Fitting a nanobody to a helical site on a DUF1266 protein

A surface that mixes aromatic rings with amides and charges poses a chemical problem: a binder must cover the oily parts without stranding polar groups away from water. The target here, a DUF1266 domain-containing protein from Pasteurella testudinis, presents such a surface, mostly on helices. All structures and binding outcomes below are computed predictions, not laboratory measurements.

Target sequence: MLYSKTVQDFGYKTVNFKTKTNVAGFDIIRFIWVARSSFTLGYIPEENVRNALWNAAQFIAASYESWEQLGYSYLVTFLNWNLTSNYDESTYSYITERVTAINQLFSESNSPLKGTSLDILRTIIEKELADNNKQDSII

Starting nanobody: QVQLQESGGGLVQAGGSLRLSCAASGSDLSTNLFGWYRQAPGKQREFVAISFLELINYAGSVKGRFTISRDNAKNTVYLQMNSLEPEDTAVYYCNVAENYKQYWGQGTQVTVSA

Predicted structure:
Amino acid sequence: MLYSKTVQDFGYKTVNFKTKTNVAGFDIIRFIWVARSSFTLGYIPEENVRNALWNAAQFIAASYESWEQLGYSYLVTFLNWNLTSNYDESTYSYITERVTAINQLFSESNSPLKGTSLDILRTIIEKELADNNKQDSII
Amino acid sequence: QVQLQESGGGLVQAGGSLRLSCAASGSDLSTNLFGWYRQAPGKQREFVAISFLELINYAGSVKGRFTISRDNAKNTVYLQMNSLEPEDTAVYYCNVAENYKQYWGQGTQVTVSA
Repeated sequence: MLYSKTVQDFGYKTVNFKTKTNVAGFDIIRFIWVARSSFTLGYIPEENVRNALWNAAQFIAASYESWEQLGYSYLVTFLNWNLTSNYDESTYSYITERVTAINQLFSESNSPLKGTSLDILRTIIEKELADNNKQDSII
Repeated sequence: QVQLQESGGGLVQAGGSLRLSCAASGSDLSTNLFGWYRQAPGKQREFVAISFLELINYAGSVKGRFTISRDNAKNTVYLQMNSLEPEDTAVYYCNVAENYKQYWGQGTQVTVSA
């Protein structure tokens, strides 16, 4: 191992999570990005992207206790990906910029995450699970 | 119309193993989210395992003992349960998410005796 750094070394705040954080955050966030981009470019219809995003939301709600834990899960893999390639000053800057952007999502007043928590998403999903359970009995 | 059928439950001694199967029809497992949940008598249905694409997560109480997998050619999801404990006793349900709806099987009983 030529180099070892943590996401905290690049400025990500440390949070004690109740559950061990998986490393799926990078893949699930990339999936969301690809799905949205595919819709925007006209490769898939709106119904398909909405379903894909809904499934991703369910996975996230089941997997993480907070947006911060999702961010950590993402950054651990993001960091490992970038540091196991050849790295230089531009690699460090690239990682720092990404960590900074994610920190801003948690702190900035105009952030899409302001006033929304993963607990709210989880509540919405749990309500849908209960409602669909009742609807499934009709068929 | 999505239909799910669980099988593979039964009575087993503590420390034993069982493999649950969930056969799906009317849904394509390769692109859908699948999960296993369980419900013990008098308790709320609780999360056990979830799979989406190649991503997997487990409830903390089963991590390391249970493994979710799937066979897309057979349109079937599995739950391998090892090192079973009496606390794992429950009805186990498979679940698939499609078109903003959740579909559930009828459940299969797993009973773990001390």

Numbering runs sequentially along each chain and follows no antibody scheme. Each candidate carries mutations in the nanobody and is compared with the template, the best design so far. Target residues are always labelled as such.

1. The candidate combines L33F, I56L and Y100S. L33 in CDR1 rests against target N55, Q58 and F59, I56 in CDR2 grazes the site, and Y100 in CDR3 lies on target R50 and W54. The candidate is predicted to bind far less strongly than the template. No reliable pose emerges, so crowding at 33 and loss of the ring at 100 are only possible causes.

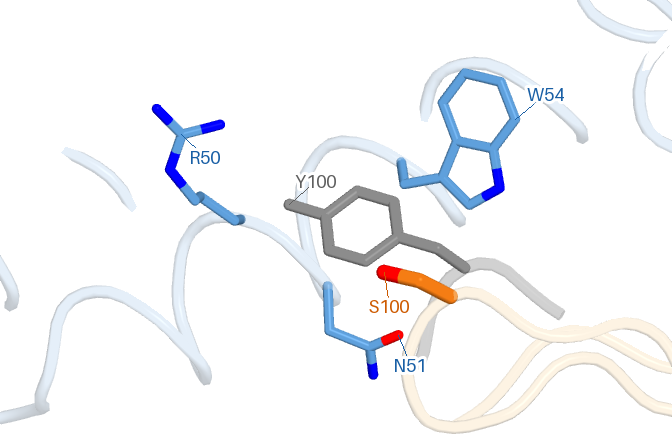
Y100S on the template's pose, with the old side chain gray, the new one orange, and target R50, N51 and W54 blue. Only one of the repeated predictions is pictured each time, with dashes for its possible hydrogen bonds; the text follows the consensus of the predictions, so the two can differ.

2. L33P, I56T and Y100R replace the same residues. Modelled in the complex, this candidate appears the stronger binder and becomes the template. P33 meets target N55 and Q58, while its neighbours T31 and N32 gain hydrogen bonds to target N55, perhaps because proline shapes the loop. R100 keeps the tyrosine's packing partners and hydrogen-bonds to target N51, which may offset the like charge of target R50.

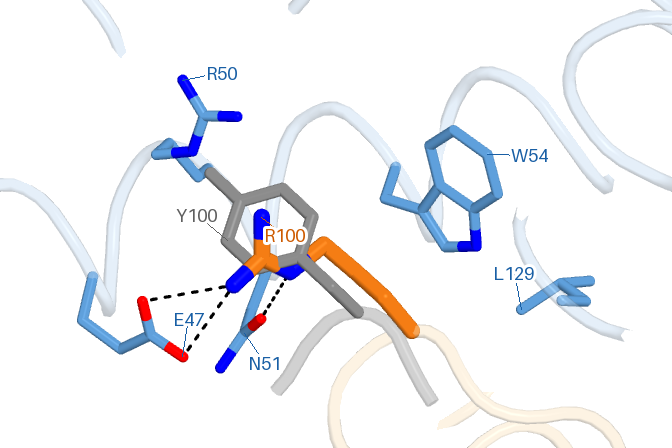
Y100R among target E47, R50, N51 and W54.

3. Next come L55M, E98L and Q102T. L55 in CDR2 sits against target A24, D27, I28 and F59; in CDR3, E98 has no lasting partner and Q102 touches target L129. Relative to the template, predicted binding improves, and the mutations are carried forward. The new residues keep the same partners and the hydrogen bonds from T31 and N32 disappear, so contacts do not explain the gain.

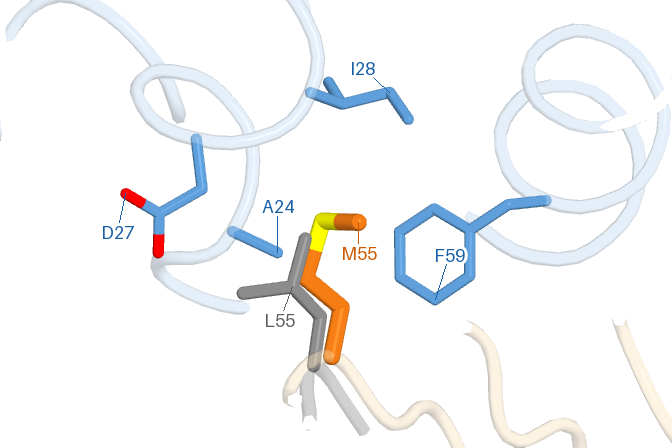
L55M beside target A24, D27, I28 and F59.

4. I50N, F52A and T102G alter CDR2 and CDR3. I50 covers target F59 and A62, F52 nestles among target I28, F31, N55, A56 and F59, and T102 touches target L129. Per the model, the set probably lowers affinity sharply. The nanobody has no dependable placement, plausibly because it has lost much of its hydrophobic contact surface.

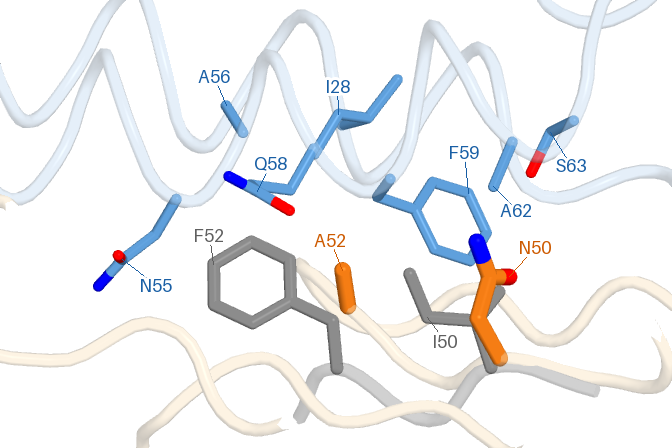
F52A and I50N on the template's pose, near target I28, F59 and A62.

5. This candidate carries N32S, P33L and A97N. P33 leans on target N55, which N32 skims, and A97 in CDR3 just reaches target N55 and Q58. With these introduced, the computed verdict is impaired binding. L33 regains target Q58 and F59 and N97 hydrogen-bonds to target Q58, but R100 loses its bond to target N51. Proline's rigidity may matter more than leucine's reach.

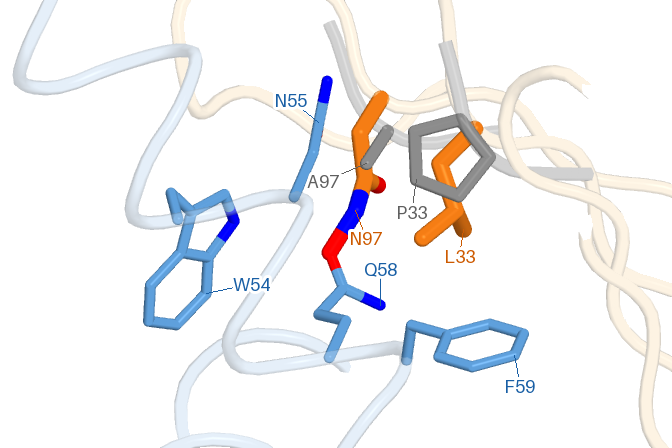
P33L and A97N beside target W54, N55, Q58 and F59.

6. F52D, N99Y and R100S follow. F52 occupies the hydrophobic patch, N99 and R100 hydrogen-bond to target N51, and R100 in this template forms a salt bridge with target E47. Here predicted binding gets much worse, with no trustworthy pose. Burying a carboxylate among nonpolar groups is a likely cost, though the CDR3 mutations may contribute.

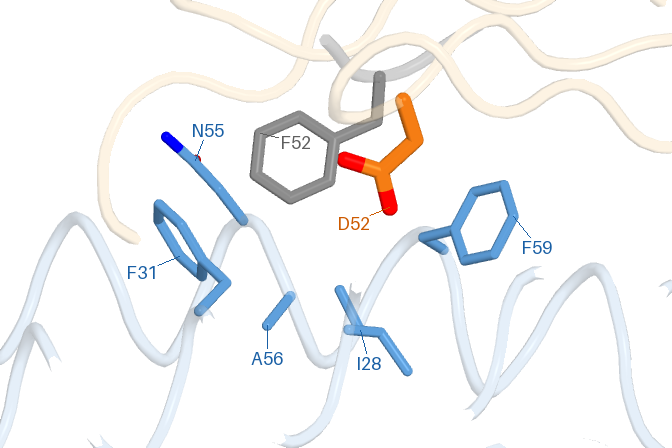
F52D on the template's pose, among target I28, F31, A56 and F59.

7. F52W, A97S and R100G change that same ring, the alanine near target Q58 and the salt-bridging arginine. The candidate is expected to bind less strongly than the template. S97 hydrogen-bonds to target Q58, but W52 misses target I28, N57 releases target N22, and G100 offers only a backbone bond to target N51. The larger ring may unsettle CDR2 while glycine leaves target W54 less covered.

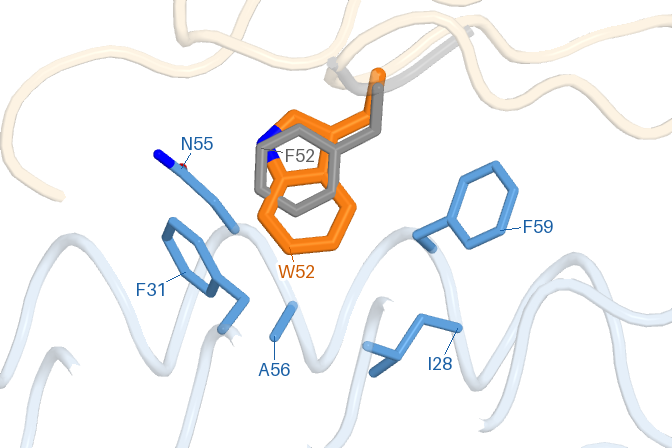
F52W among target I28, F31, N55, A56 and F59.

8. The mutations are N57D, N99Y and T102Y. N57 in CDR2 hydrogen-bonds to target N22 and the backbone of target A62, N99 bonds to target N51, and T102 touches target L129. In the modelled complex, this seems a weaker binder. D57 switches to target K20 and S63, and both tyrosines find packing partners, but R100 loses its links to target E47, R50 and N51. The new contacts apparently fail to repay those displaced.

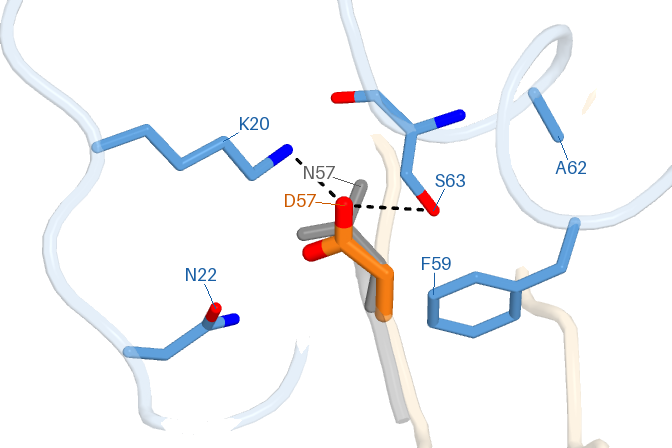
N57D near target K20, N22, A62 and S63.

9. P33I, T56S and A97V replace the proline on target N55, a threonine skimming target N22 and F59, and the alanine near target Q58. Against the template, computed binding deteriorates greatly. I33 extends to target Q58 and F59, and T102 gains a hydrogen bond to target N132. The contacts offer no explanation, though losing proline's backbone constraint might.

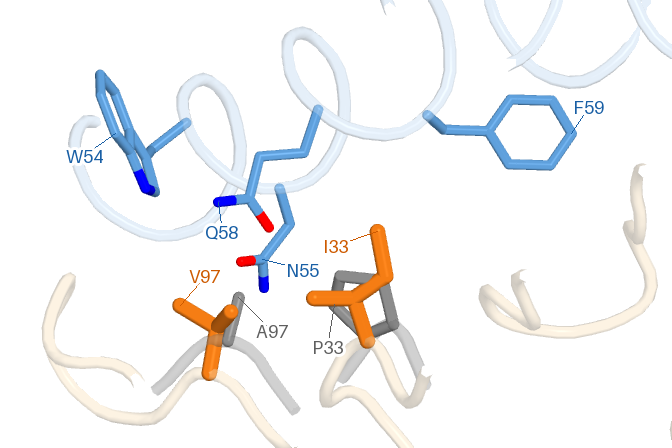
P33I and A97V beside target W54, N55, Q58 and F59.

10. T31L, I50Q and K101N span the three CDRs. T31 brushes target N55, I50 covers target F59 and A62, and K101 lies along target N132. According to the model, affinity probably falls steeply, and no pose is convincing. As in candidate 4, an amide at 50 may suit its nonpolar surroundings poorly.

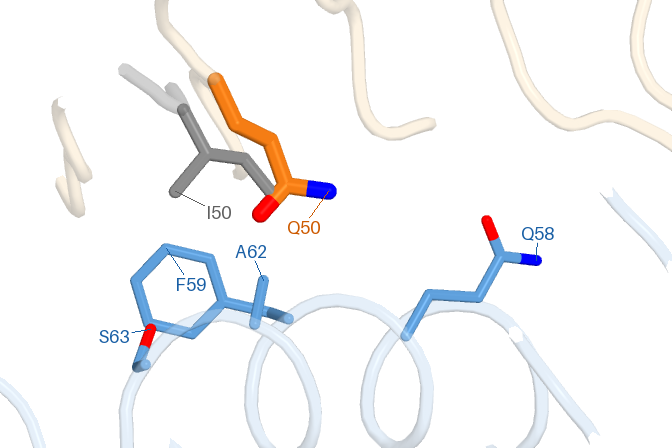
I50Q near target Q58, F59, A62 and S63.

11. Consider N32D, T102H and Y103R. N32 and Y103 lightly touch target N55 and D136 respectively, and T102 rests on target L129. If these are introduced, the predicted verdict is essentially no change, so the template stays. D32 hydrogen-bonds to target N55, H102 bonds to target Q58, and R103 pairs with target D136, while N99 loses its bond to target N51. Such polar gains may only just cover the cost of shedding water.

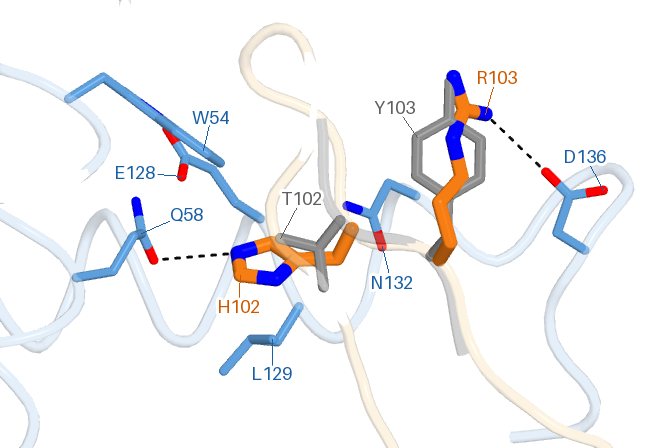
T102H and Y103R near target W54, Q58, L129 and D136.

12. P33S, R100N and K101T replace the proline on target N55, the arginine spanning target E47, R50, N51 and W54, and the lysine on target N132. For this set, modelled binding gets worse. S33 and T101 make backbone hydrogen bonds to target N55 and W54 respectively, but N100 scarcely reaches the surface and N57 and N99 lose bonds. Asparagine is probably too short to stand in for arginine.

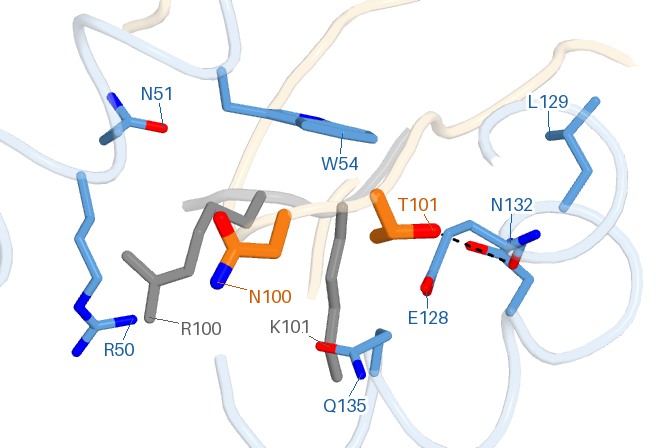
R100N and K101T near target R50, N51, W54 and N132.

13. The candidate combines T31N, Y58E and A97N. T31 and A97 graze target N55, A97 also nears target Q58, and Y58 in CDR2 has no stable contact. It is predicted to bind more strongly than the template and takes its place. The new residues make faint contact at most, framework Y37 reaches target L129, and R100 loses its salt bridge. These shifts do not clearly account for the gain.

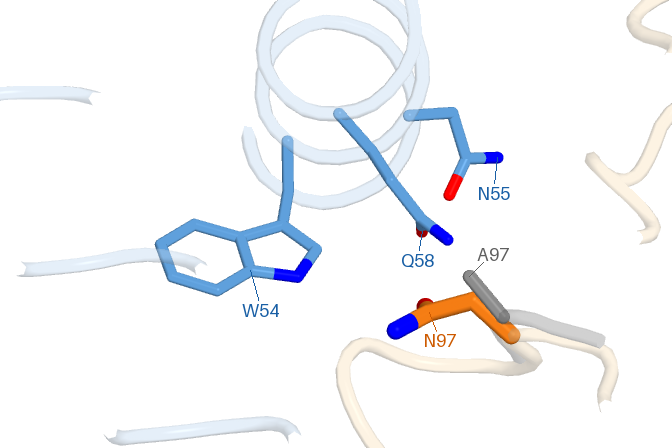
A97N beside target W54, N55 and Q58.

14. I50L, N97Y and N99S come next. I50 now covers target Q58, F59 and A62, N97 skims target W54, N55 and Q58, and N99 bonds to target N51. Modelled with the target, the candidate looks a far weaker binder. The pose moves: L50 retains only target F59, Y97 presses on target Q58 and L129, and Y37 and W104 leave target L129. The bulky tyrosine or leucine's different branching may shift the nanobody.

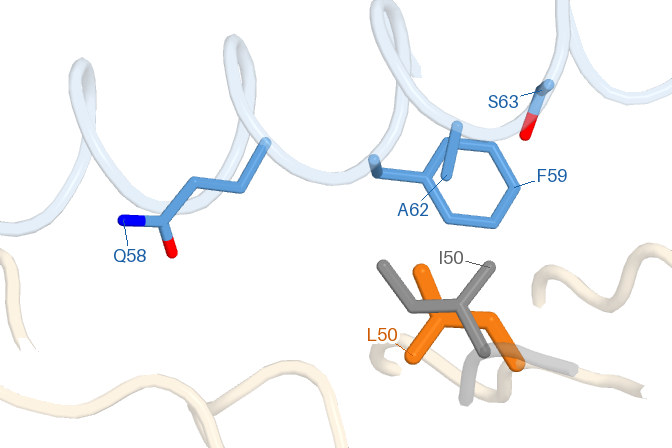
I50L near target Q58, F59, A62 and S63.

15. I50Y, M55Y and T56Y all lie in CDR2. I50 and M55 press on target F59, M55 also meets target A24, D27 and I28, and T56 is peripheral. Relative to the template, predicted binding deteriorates severely. No credible pose results, suggesting that the patch cannot house these rings together.

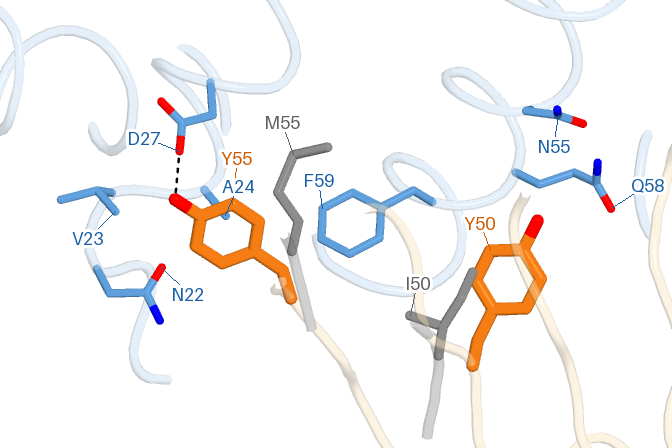
M55Y and I50Y near target A24, D27, Q58 and F59.

16. P33E, M55R and R100Y replace the proline on target N55 and Q58, the methionine in the hydrophobic patch, and the arginine on target N51 and W54. The model indicates a probable large drop in affinity and settles on no pose. Because the starting design accommodates Y100, the new charges at 33 and 55 are the likelier cause.

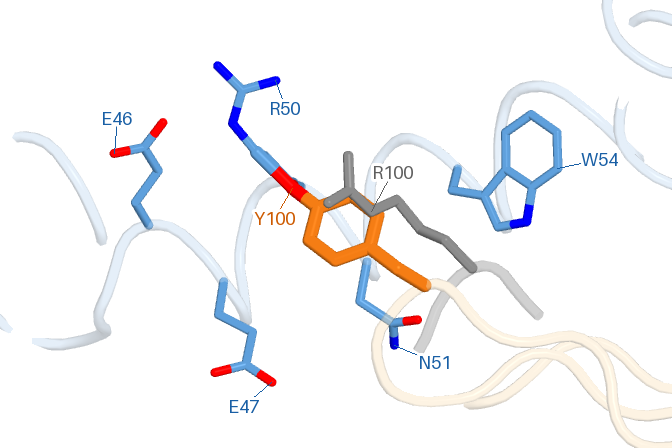
R100Y among target E47, R50, N51 and W54.

17. P33T, N57D and N97Q change that proline, the asparagine bonded to target N22 and A62, and the asparagine skimming target Q58. With these in place, the computed verdict is severe impairment. T33 hydrogen-bonds to target N55, D57 forms a salt bridge with target K20, and Q97 lies on target W54 and Q58. Losing proline or the original N57 bonds may outweigh these additions.

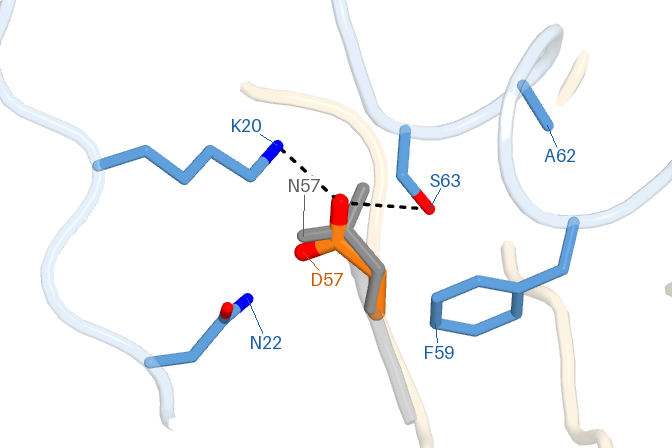
N57D beside target K20, N22, F59, A62 and S63.

Candidate 13 is the best overall and is predicted to bind far better than the starting nanobody. It carries T31N, L33P, L55M, I56T, Y58E, A97N, E98L, Y100R and Q102T.

Final nanobody: QVQLQESGGGLVQAGGSLRLSCAASGSDLSNNPFGWYRQAPGKQREFVAISFLEMTNEAGSVKGRFTISRDNAKNTVYLQMNSLEPEDTAVYYCNVNLNRKTYWGQGTQVTVSA

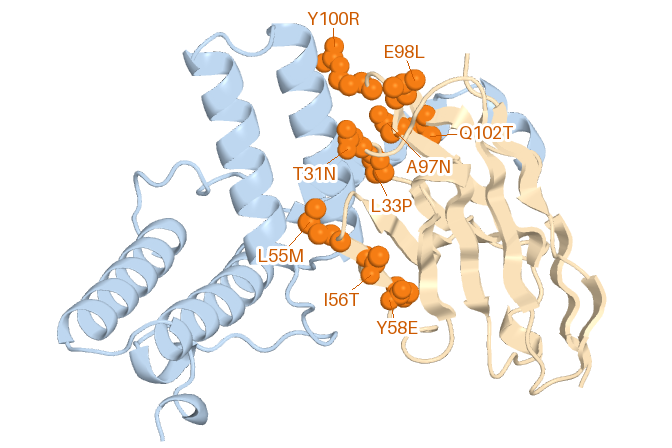
The final complex, with the target pale blue, the nanobody pale orange and side chains that differ from the start as orange spheres.

Since mutations always come in groups, the preferences at single positions are inferences. The predictions favor a hydrophobic CDR2 core over target I28, F31, F59 and A62: isoleucine at 50, phenylalanine at 52, the untested L53, and methionine or leucine at 55. Around it they favor proline at 33, neutral amides at 57 and 99 for hydrogen bonds to target N22 and N51, and a long arginine at 100 across target N51 and W54. Y37, T102 and W104 cover target L129, with histidine also apparently tolerated at 102.

The predictions argue against polar, charged or enlarged side chains in the core, against replacing P33, against shortening R100, and against aspartate at 57. They favor preserving the fit of the core over adding hydrogen bonds or salt bridges around it.